Client: The target is a bacterial thioredoxin-dependent peroxiredoxin: MLEIGMKAPEFTLPNQDGEEVSLADYRGKKVILYFYPKDDTPGCTSQACGFTQLYPDIKEKGAEIIGISKDSVKSHKKFAEKYNLTFTLLADTETKVAEAYDVWKEKSMFGKKYMGIVRTTYLIDEEGVIIKVFDQVNAAKNPEEMLDNLS

The starting design is an 88-residue minibinder: SHRLYRLYRRVVRRHPQYEEVLREAYRILQRFLASGKSVHDPGEAKALEARLMPLIYAFARRKGYSKKQLKALTGVFGEAWIELLKIV

Backbone model:
């Protein structure tokens, strides 16, 4: 995990509409930056829908939401349309941003090893500094957890 | 889902000797997914593994499998898991 007080690694990735989005575009606002395993799966959908429901309150507190997975722009578009997601999803198809944020980890099931994203949320301040880290988050509870931590 | 059933059938076709335990695992997986749980969440995936491993052991014991044969059966579940991650 990246540590509190570190400068959040910069990135530029396409959103669900194919437009490039950079972390640096968010200076002046707090950023809830969360990493999730895969579009349109139960946990990921619950988390995204919870963030969508709370987004007006989160914006009122001066924060934006960015969700990152390795799914394609096309997958993100379908996911956002299906569930009326109103915040930014970014396509990290080469996993480089997930690696830079130290959330691309080895997993093991039935003795078989594979790589995957650990569900993690960073809170980044108005100057691009990591101020909170939530690793292995509960997908259903994390949106409310993040709103509470903006107080 | 149609893709989940096709995966199950493909694994059974490759390993017909394991059909009984694969069928039991498929039913458990269907209930797991229907409850809204995700194979991508480590805690939930490990809980599913903990539910499935006793089936693997019981089947291996009933068949008189050696350690090598048990490892082969478990490896089939591992390979199937990787394919599952691509479709759910």
């Amino acid at each position: 995990m990246l540590e509190i007080g570190m400068k959040a690694p910069e990135f530029t990735l396409p959103n669900q509409d194919g437009e490039e989005v950079s972390l640096a575009d968010y200076r002046g606002k707090k950023v809830i930056l969360y990493f999730y395993p895969k579009d349109d799966t139960p946990g990921c959908t619950s988390q995204a829908c919870g963030f969508t429901q709370l987004y007006p309150d989160i914006k009122e507190k001066g924060a934006e939401i960015i969700g990152i997975s390795k799914d394609s722009v096309k997958s993100h578009k379908k996911f956002a349309e299906k569930y009326n997601l109103t915040f930014t999803l970014l396509a990290d198809t080469e996993t480089k941003v997930a690696e830079a944020y130290d959330v691309w980890k080895e997993k093991s099931m039935f003795g078989k090893k594979y790589m995957g994203i650990v569900r993690t949320t960073y809170l980044i301040d108005e100057e691009g500094v990591i101020i909170k880290v939530f690793d292995q988050v509960n997908a259903a509870k994390n949106p409310e957890e993040m709103l509470d931590n903006l107080s | 889902s149609h893709r989940l059933y096709r995966l199950y059938r493909r694994v059974v076709r490759r390993h017909p000797q394991y059909e009984e335990v694969l069928r039991e695992a498929y039913r458990i997986l269907q209930r797991f997914l229907a409850s809204g749980k995700s194979v991508h969440d480590p805690g939930e995936a490990k809980a599913l593994e903990a539910r499935l491993m006793p089936l693997i052991y019981a089947f291996a014991r009933r068949k008189g499998y050696s350690k090598k044969q048990l490892k082969a059966l478990t490896g089939v579940f591992g390979e199937a898991w990787i394919e599952l991650l691509k479709i759910v």

Where do they meet?

Consultant: Binder helices 3 and 4 surround the target's Met109, Phe110 and Tyr114, while a binder loop reaches its Pro37, Lys38, Thr41 and Arg119. All structures and outcomes here are computed, not measured.

Client: What does D41K+E49D+F77W+I82R do to the starting design?

Consultant: Binder Asp41 pairs with target Arg119, Glu49 hydrogen-bonds to target Phe110's backbone, Phe77 lies against that ring, and Ile82 meets target Lys112 and Tyr114. The design scores far below the start, with no reliable pose. Positive charges facing positive partners may contribute.

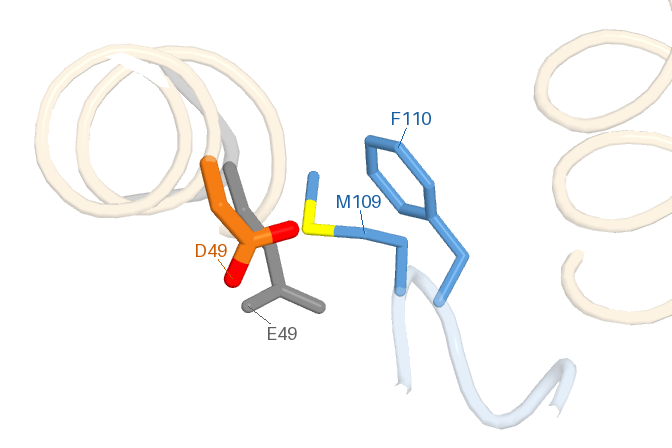
E49D overlaid on the earlier pose near target Met109 and Phe110, with the old side chain gray, the new orange and target residues blue. Here and below, any dashes link polar atoms that lie close in one sampled model; the text counts only contacts that most of the models share.

Client: And K37Y+V88E?

Consultant: Binder Lys37 grazes target Pro42, and Val88 grazes target Lys38 and Thr41. This design underperforms badly in silico and cannot be placed confidently. Such faint contacts don't explain why.

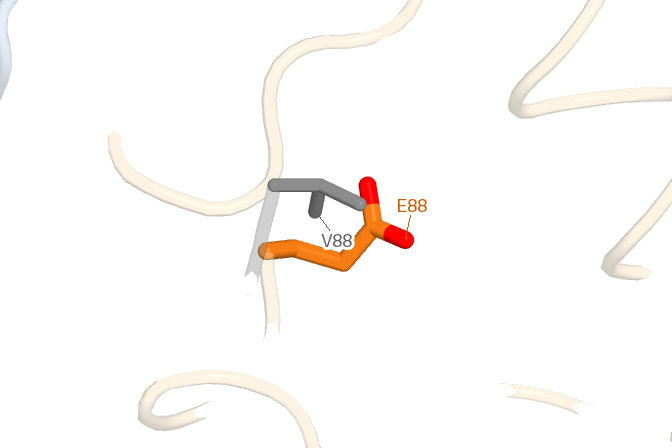
V88E, with no target residue close enough to draw.

Client: What about K37R+D41S+K46M+I56E?

Consultant: Besides positions 37 and 41, this alters binder Lys46, hydrogen-bonded to target Ser108's backbone, and Ile56, resting on target Phe110. The modelled interaction gets much weaker. Arg37 and Ser41 make no lasting contact, while Met46 and Glu56 only brush target Met109 and Phe110 respectively. Losing polar anchors and hydrophobic packing together probably accounts for it.

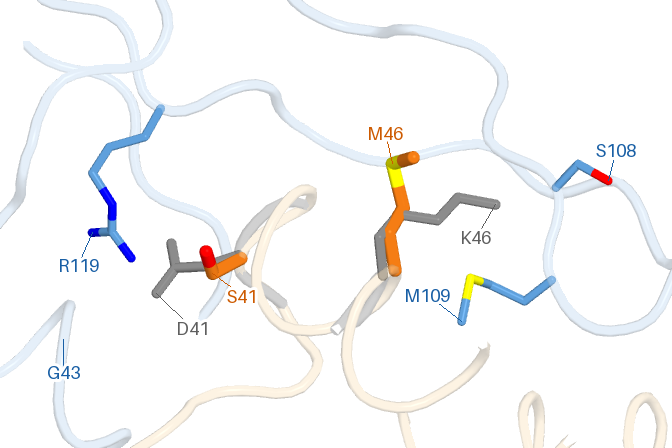
K46M+D41S with target Ser108, Met109 and Arg119.

Client: How does P42S+K46L+E49F+W81Y fare?

Consultant: Binder Pro42 skims target Lys107. Lys46, Glu49 and Trp81 all flank target Met109, and Trp81 hydrogen-bonds to target Tyr114. The design is far inferior by the score, and its pose is uncertain. Leucine and phenylalanine side chains cannot supply the old bonds to the target backbone, which may matter.

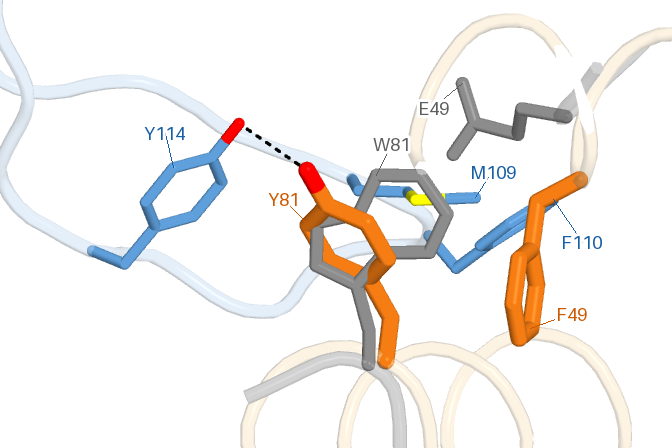
W81Y+E49F with target Met109, Phe110 and Tyr114.

Client: And S38V+P42L+F77M+I82Y?

Consultant: Binder Ser38 and Pro42 touch the target lightly, whereas Phe77 and Ile82 cover its Phe110 and Tyr114. This scores well below the start. No dependable pose emerges, though tyrosine might crowd position 82.

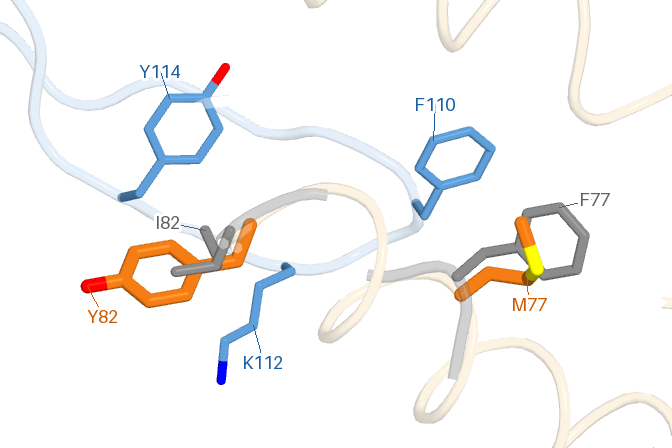
I82Y+F77M overlaid on the earlier pose near target Phe110, Lys112 and Tyr114.

Client: What happens with D41E+P42E?

Consultant: Binder Asp41 holds the salt bridge to target Arg119, and Pro42 sits near target Lys107. The design outperforms the start in silico and becomes the running best. Glu41 keeps the bridge, and Glu42 brushes Lys107. Longer reach and extra negative charge plausibly suit these basic partners, but neither substitution can take sole credit.

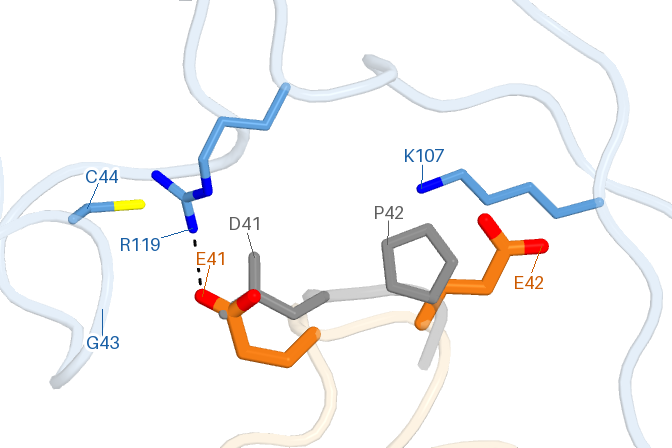
D41E+P42E with target Lys107 and Arg119.

Client: From there, E41H+K46M?

Consultant: These replace the binder's links to target Arg119 and Ser108. The modelled interaction weakens sharply. His41 merely grazes target Gln136 and Val137, Met46 grazes target Met109, and binder Ser38 and His40 lose some packing. The missing salt bridge and hydrogen bond are likely causes.

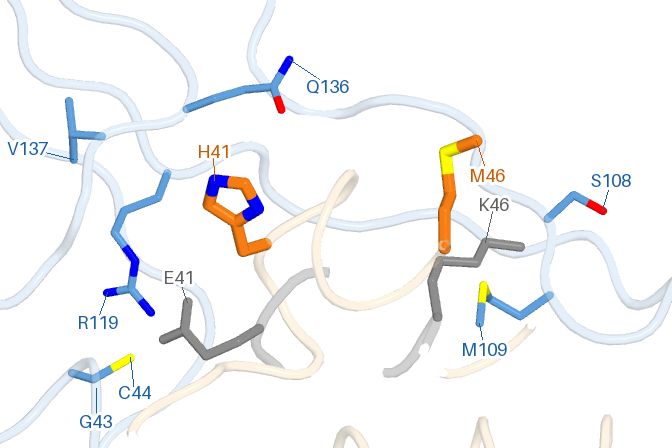
E41H+K46M with target Ser108, Met109, Arg119, Gln136 and Val137.

Client: What of K71Q+I82V?

Consultant: Binder Lys71 has no stable contact, and Ile82 lies on target Lys112 and Tyr114. The design scores level with the running best, which stays. Val82 keeps both contacts, so a smaller branched side chain apparently suffices.

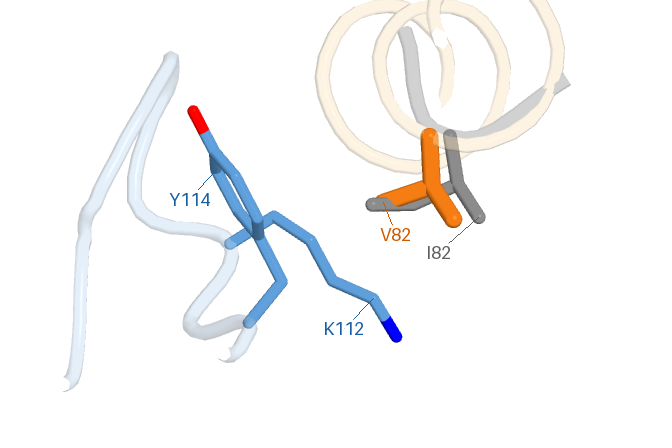
I82V with target Lys112 and Tyr114.

Client: And A72K+E79V?

Consultant: Binder Ala72 is clear of the target, while Glu79 forms a salt bridge with target Lys112. The score hardly moves, so neither is kept. Lys72 stays clear and Val79 only skims Lys112, suggesting this bridge is dispensable.

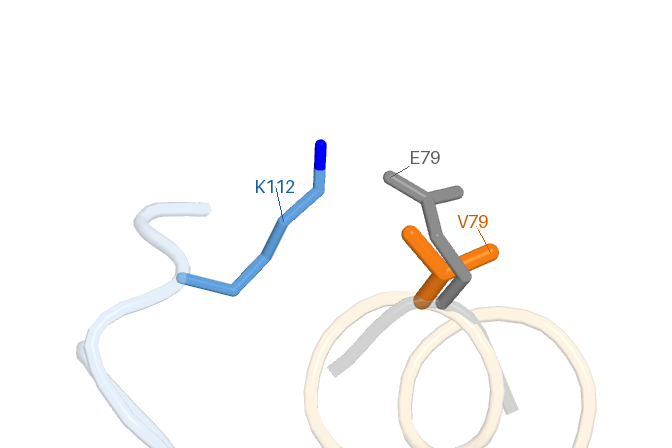
E79V with target Lys112.

Client: How about W81R+I82W?

Consultant: Binder Trp81 spans target Met109, Phe110 and Tyr114, with Ile82 alongside. The design heavily underperforms the running best in silico and has no trustworthy pose. Arginine may put charge into a hydrophobic patch, and tryptophan may be too bulky at 82.

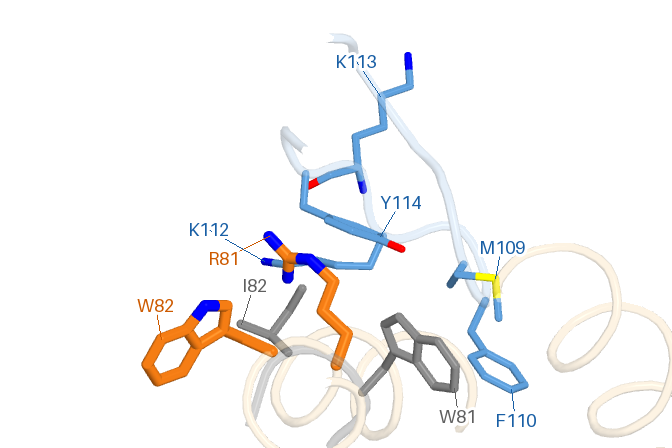
W81R+I82W overlaid on the earlier pose near target Met109, Phe110, Lys112 and Tyr114.

Client: What does M53L+F77L give?

Consultant: Binder Met53 and Phe77 both press on target Phe110. The design is about equal by the score and isn't adopted. Both leucines reach the ring, although binder Ile56 and Thr74 lose it. The pocket seems to accept some hydrophobic exchanges.

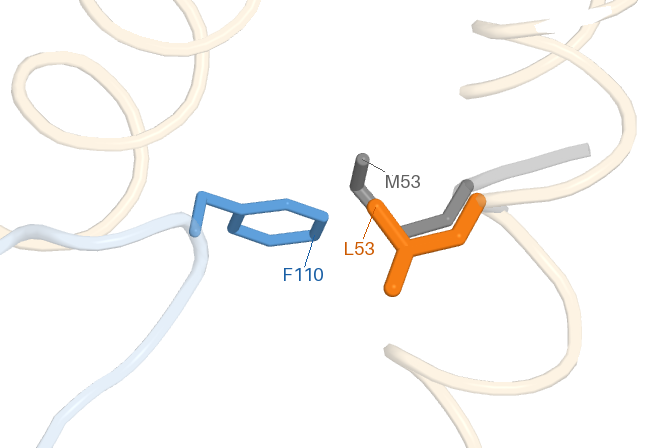
M53L with target Phe110.

Client: And H40Y+P54K+K68R+T74I?

Consultant: Binder His40 rests on target Lys38 and Thr41, and Thr74 on target Phe110. Pro54 and Lys68 make no regular contact. The modelled interaction gets stronger, making this the running best. Tyr40 also covers target Pro37 and Ile74 stays on Phe110, while binder Ala45 leaves target Met109. Added hydrophobic surface may help, as may removing proline from helix 3, but the effects can't be separated.

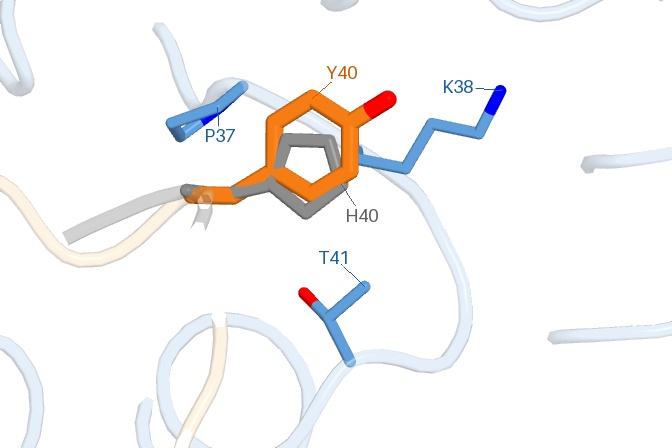
H40Y with target Pro37, Lys38 and Thr41.

Client: What follows from Y40H+R51E+A72K+G78A?

Consultant: Binder Tyr40 covers that target loop, Gly78 brushes target Met109, Phe110 and Lys112, and Arg51 and Ala72 stand clear. This scores below the running best. His40 keeps the same partners and Ala78 settles against Lys112, so the contacts leave the drop unexplained.

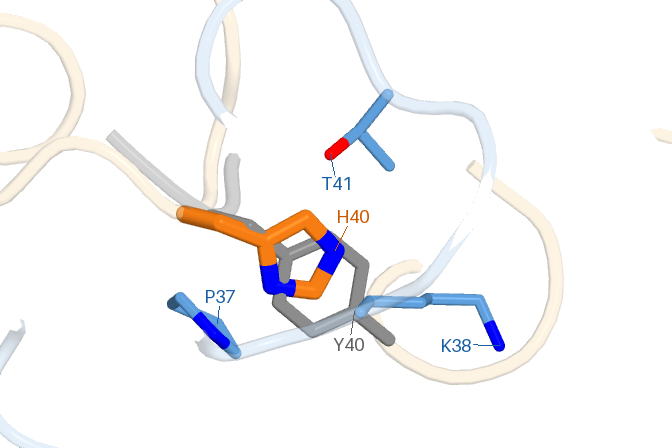
Y40H with target Pro37, Lys38 and Thr41.

Client: And S38Y+M53Q+E79G+L85K?

Consultant: These binder residues touch target Pro42, Phe110, Lys112 and Tyr114, respectively. By the score, the design is greatly inferior. Tyr38 adds target Thr41, Gly79 loses contact, and Gln53 and Lys85 stay on their rings. Polar groups may suit those rings poorly, and glycine may loosen helix 4.

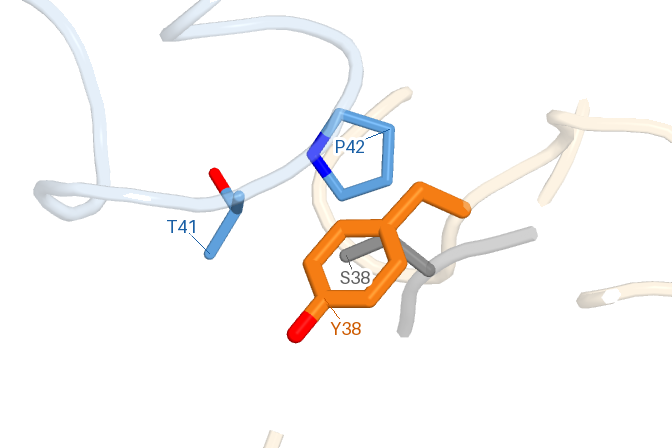
S38Y with target Thr41 and Pro42.

Client: What about E41R+F77I?

Consultant: Binder Glu41 bridges to target Arg119, and Phe77 meets target Phe110. The design underperforms in silico. Its pose shifts, leaving Arg41 grazing target Gln136, Val137 and Asn138. Ile77 still reaches Phe110, but new hydrogen bonds to target Asp40 and Gln136 come with lost packing elsewhere. Repulsion from Arg119 is a plausible cause.

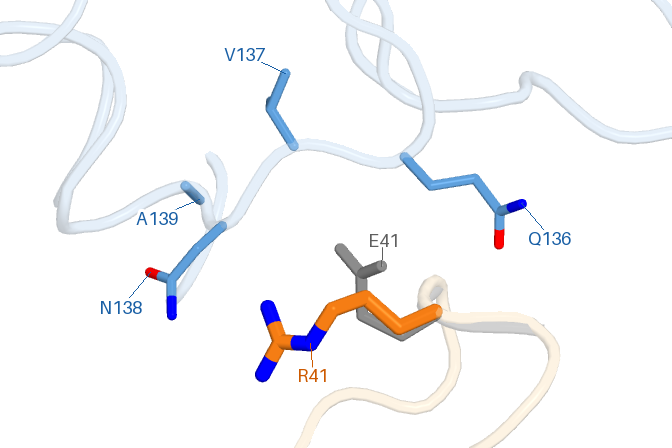
E41R with target Gln136, Val137 and Asn138, the old binder overlaid on the new pose.

Client: And E44D+R51Q?

Consultant: Binder Glu44 and Arg51, in helix 3, have no persistent target contact. The modelled interaction is essentially unchanged, and the running best stands. The replacements also stay clear, presumably explaining the tie.

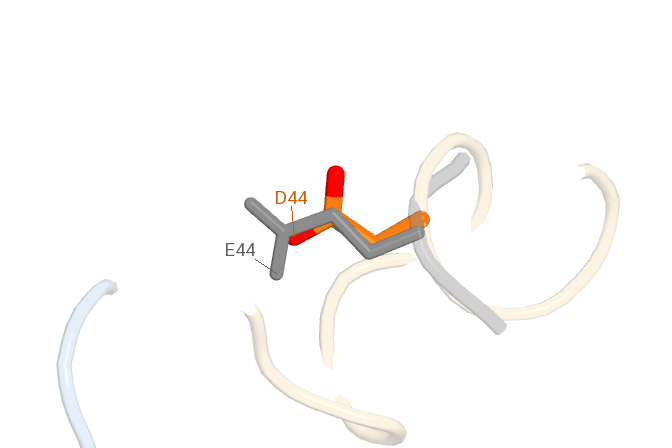
E44D, with no target residue near enough to show.

Client: Which design is best overall?

Consultant: The one carrying H40Y+D41E+P42E+P54K+K68R+T74I scores far above the start, with a confidently predicted interface in which binder Glu42 forms a salt bridge with target Lys107. Its sequence is: SHRLYRLYRRVVRRHPQYEEVLREAYRILQRFLASGKSVYEEGEAKALEARLMKLIYAFARRKGYSKRQLKALIGVFGEAWIELLKIV

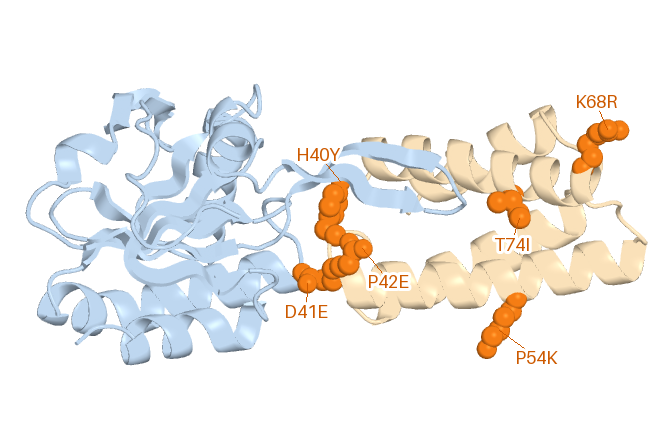
The final complex, with the target pale blue, the binder pale orange and side chains differing from the start as orange spheres.

Client: So what does this target want?

Consultant: The predictions favor hydrophobic side chains at binder positions 52, 53, 56, 74 and 77 around target Phe110, with Trp81, isoleucine or valine at 82, and Leu85 against target Tyr114. They favor binder Lys46 and Glu49 bonding to the target backbone, Tyr40 on the target's Pro37 loop, and glutamates at 41 and 42 facing target Arg119 and Lys107. They disfavor losing the acid at 41 or the lysine at 46, putting polar groups against the aromatic rings, and adding bulk at 82. Since substitutions always come in groups, each preference remains an inference.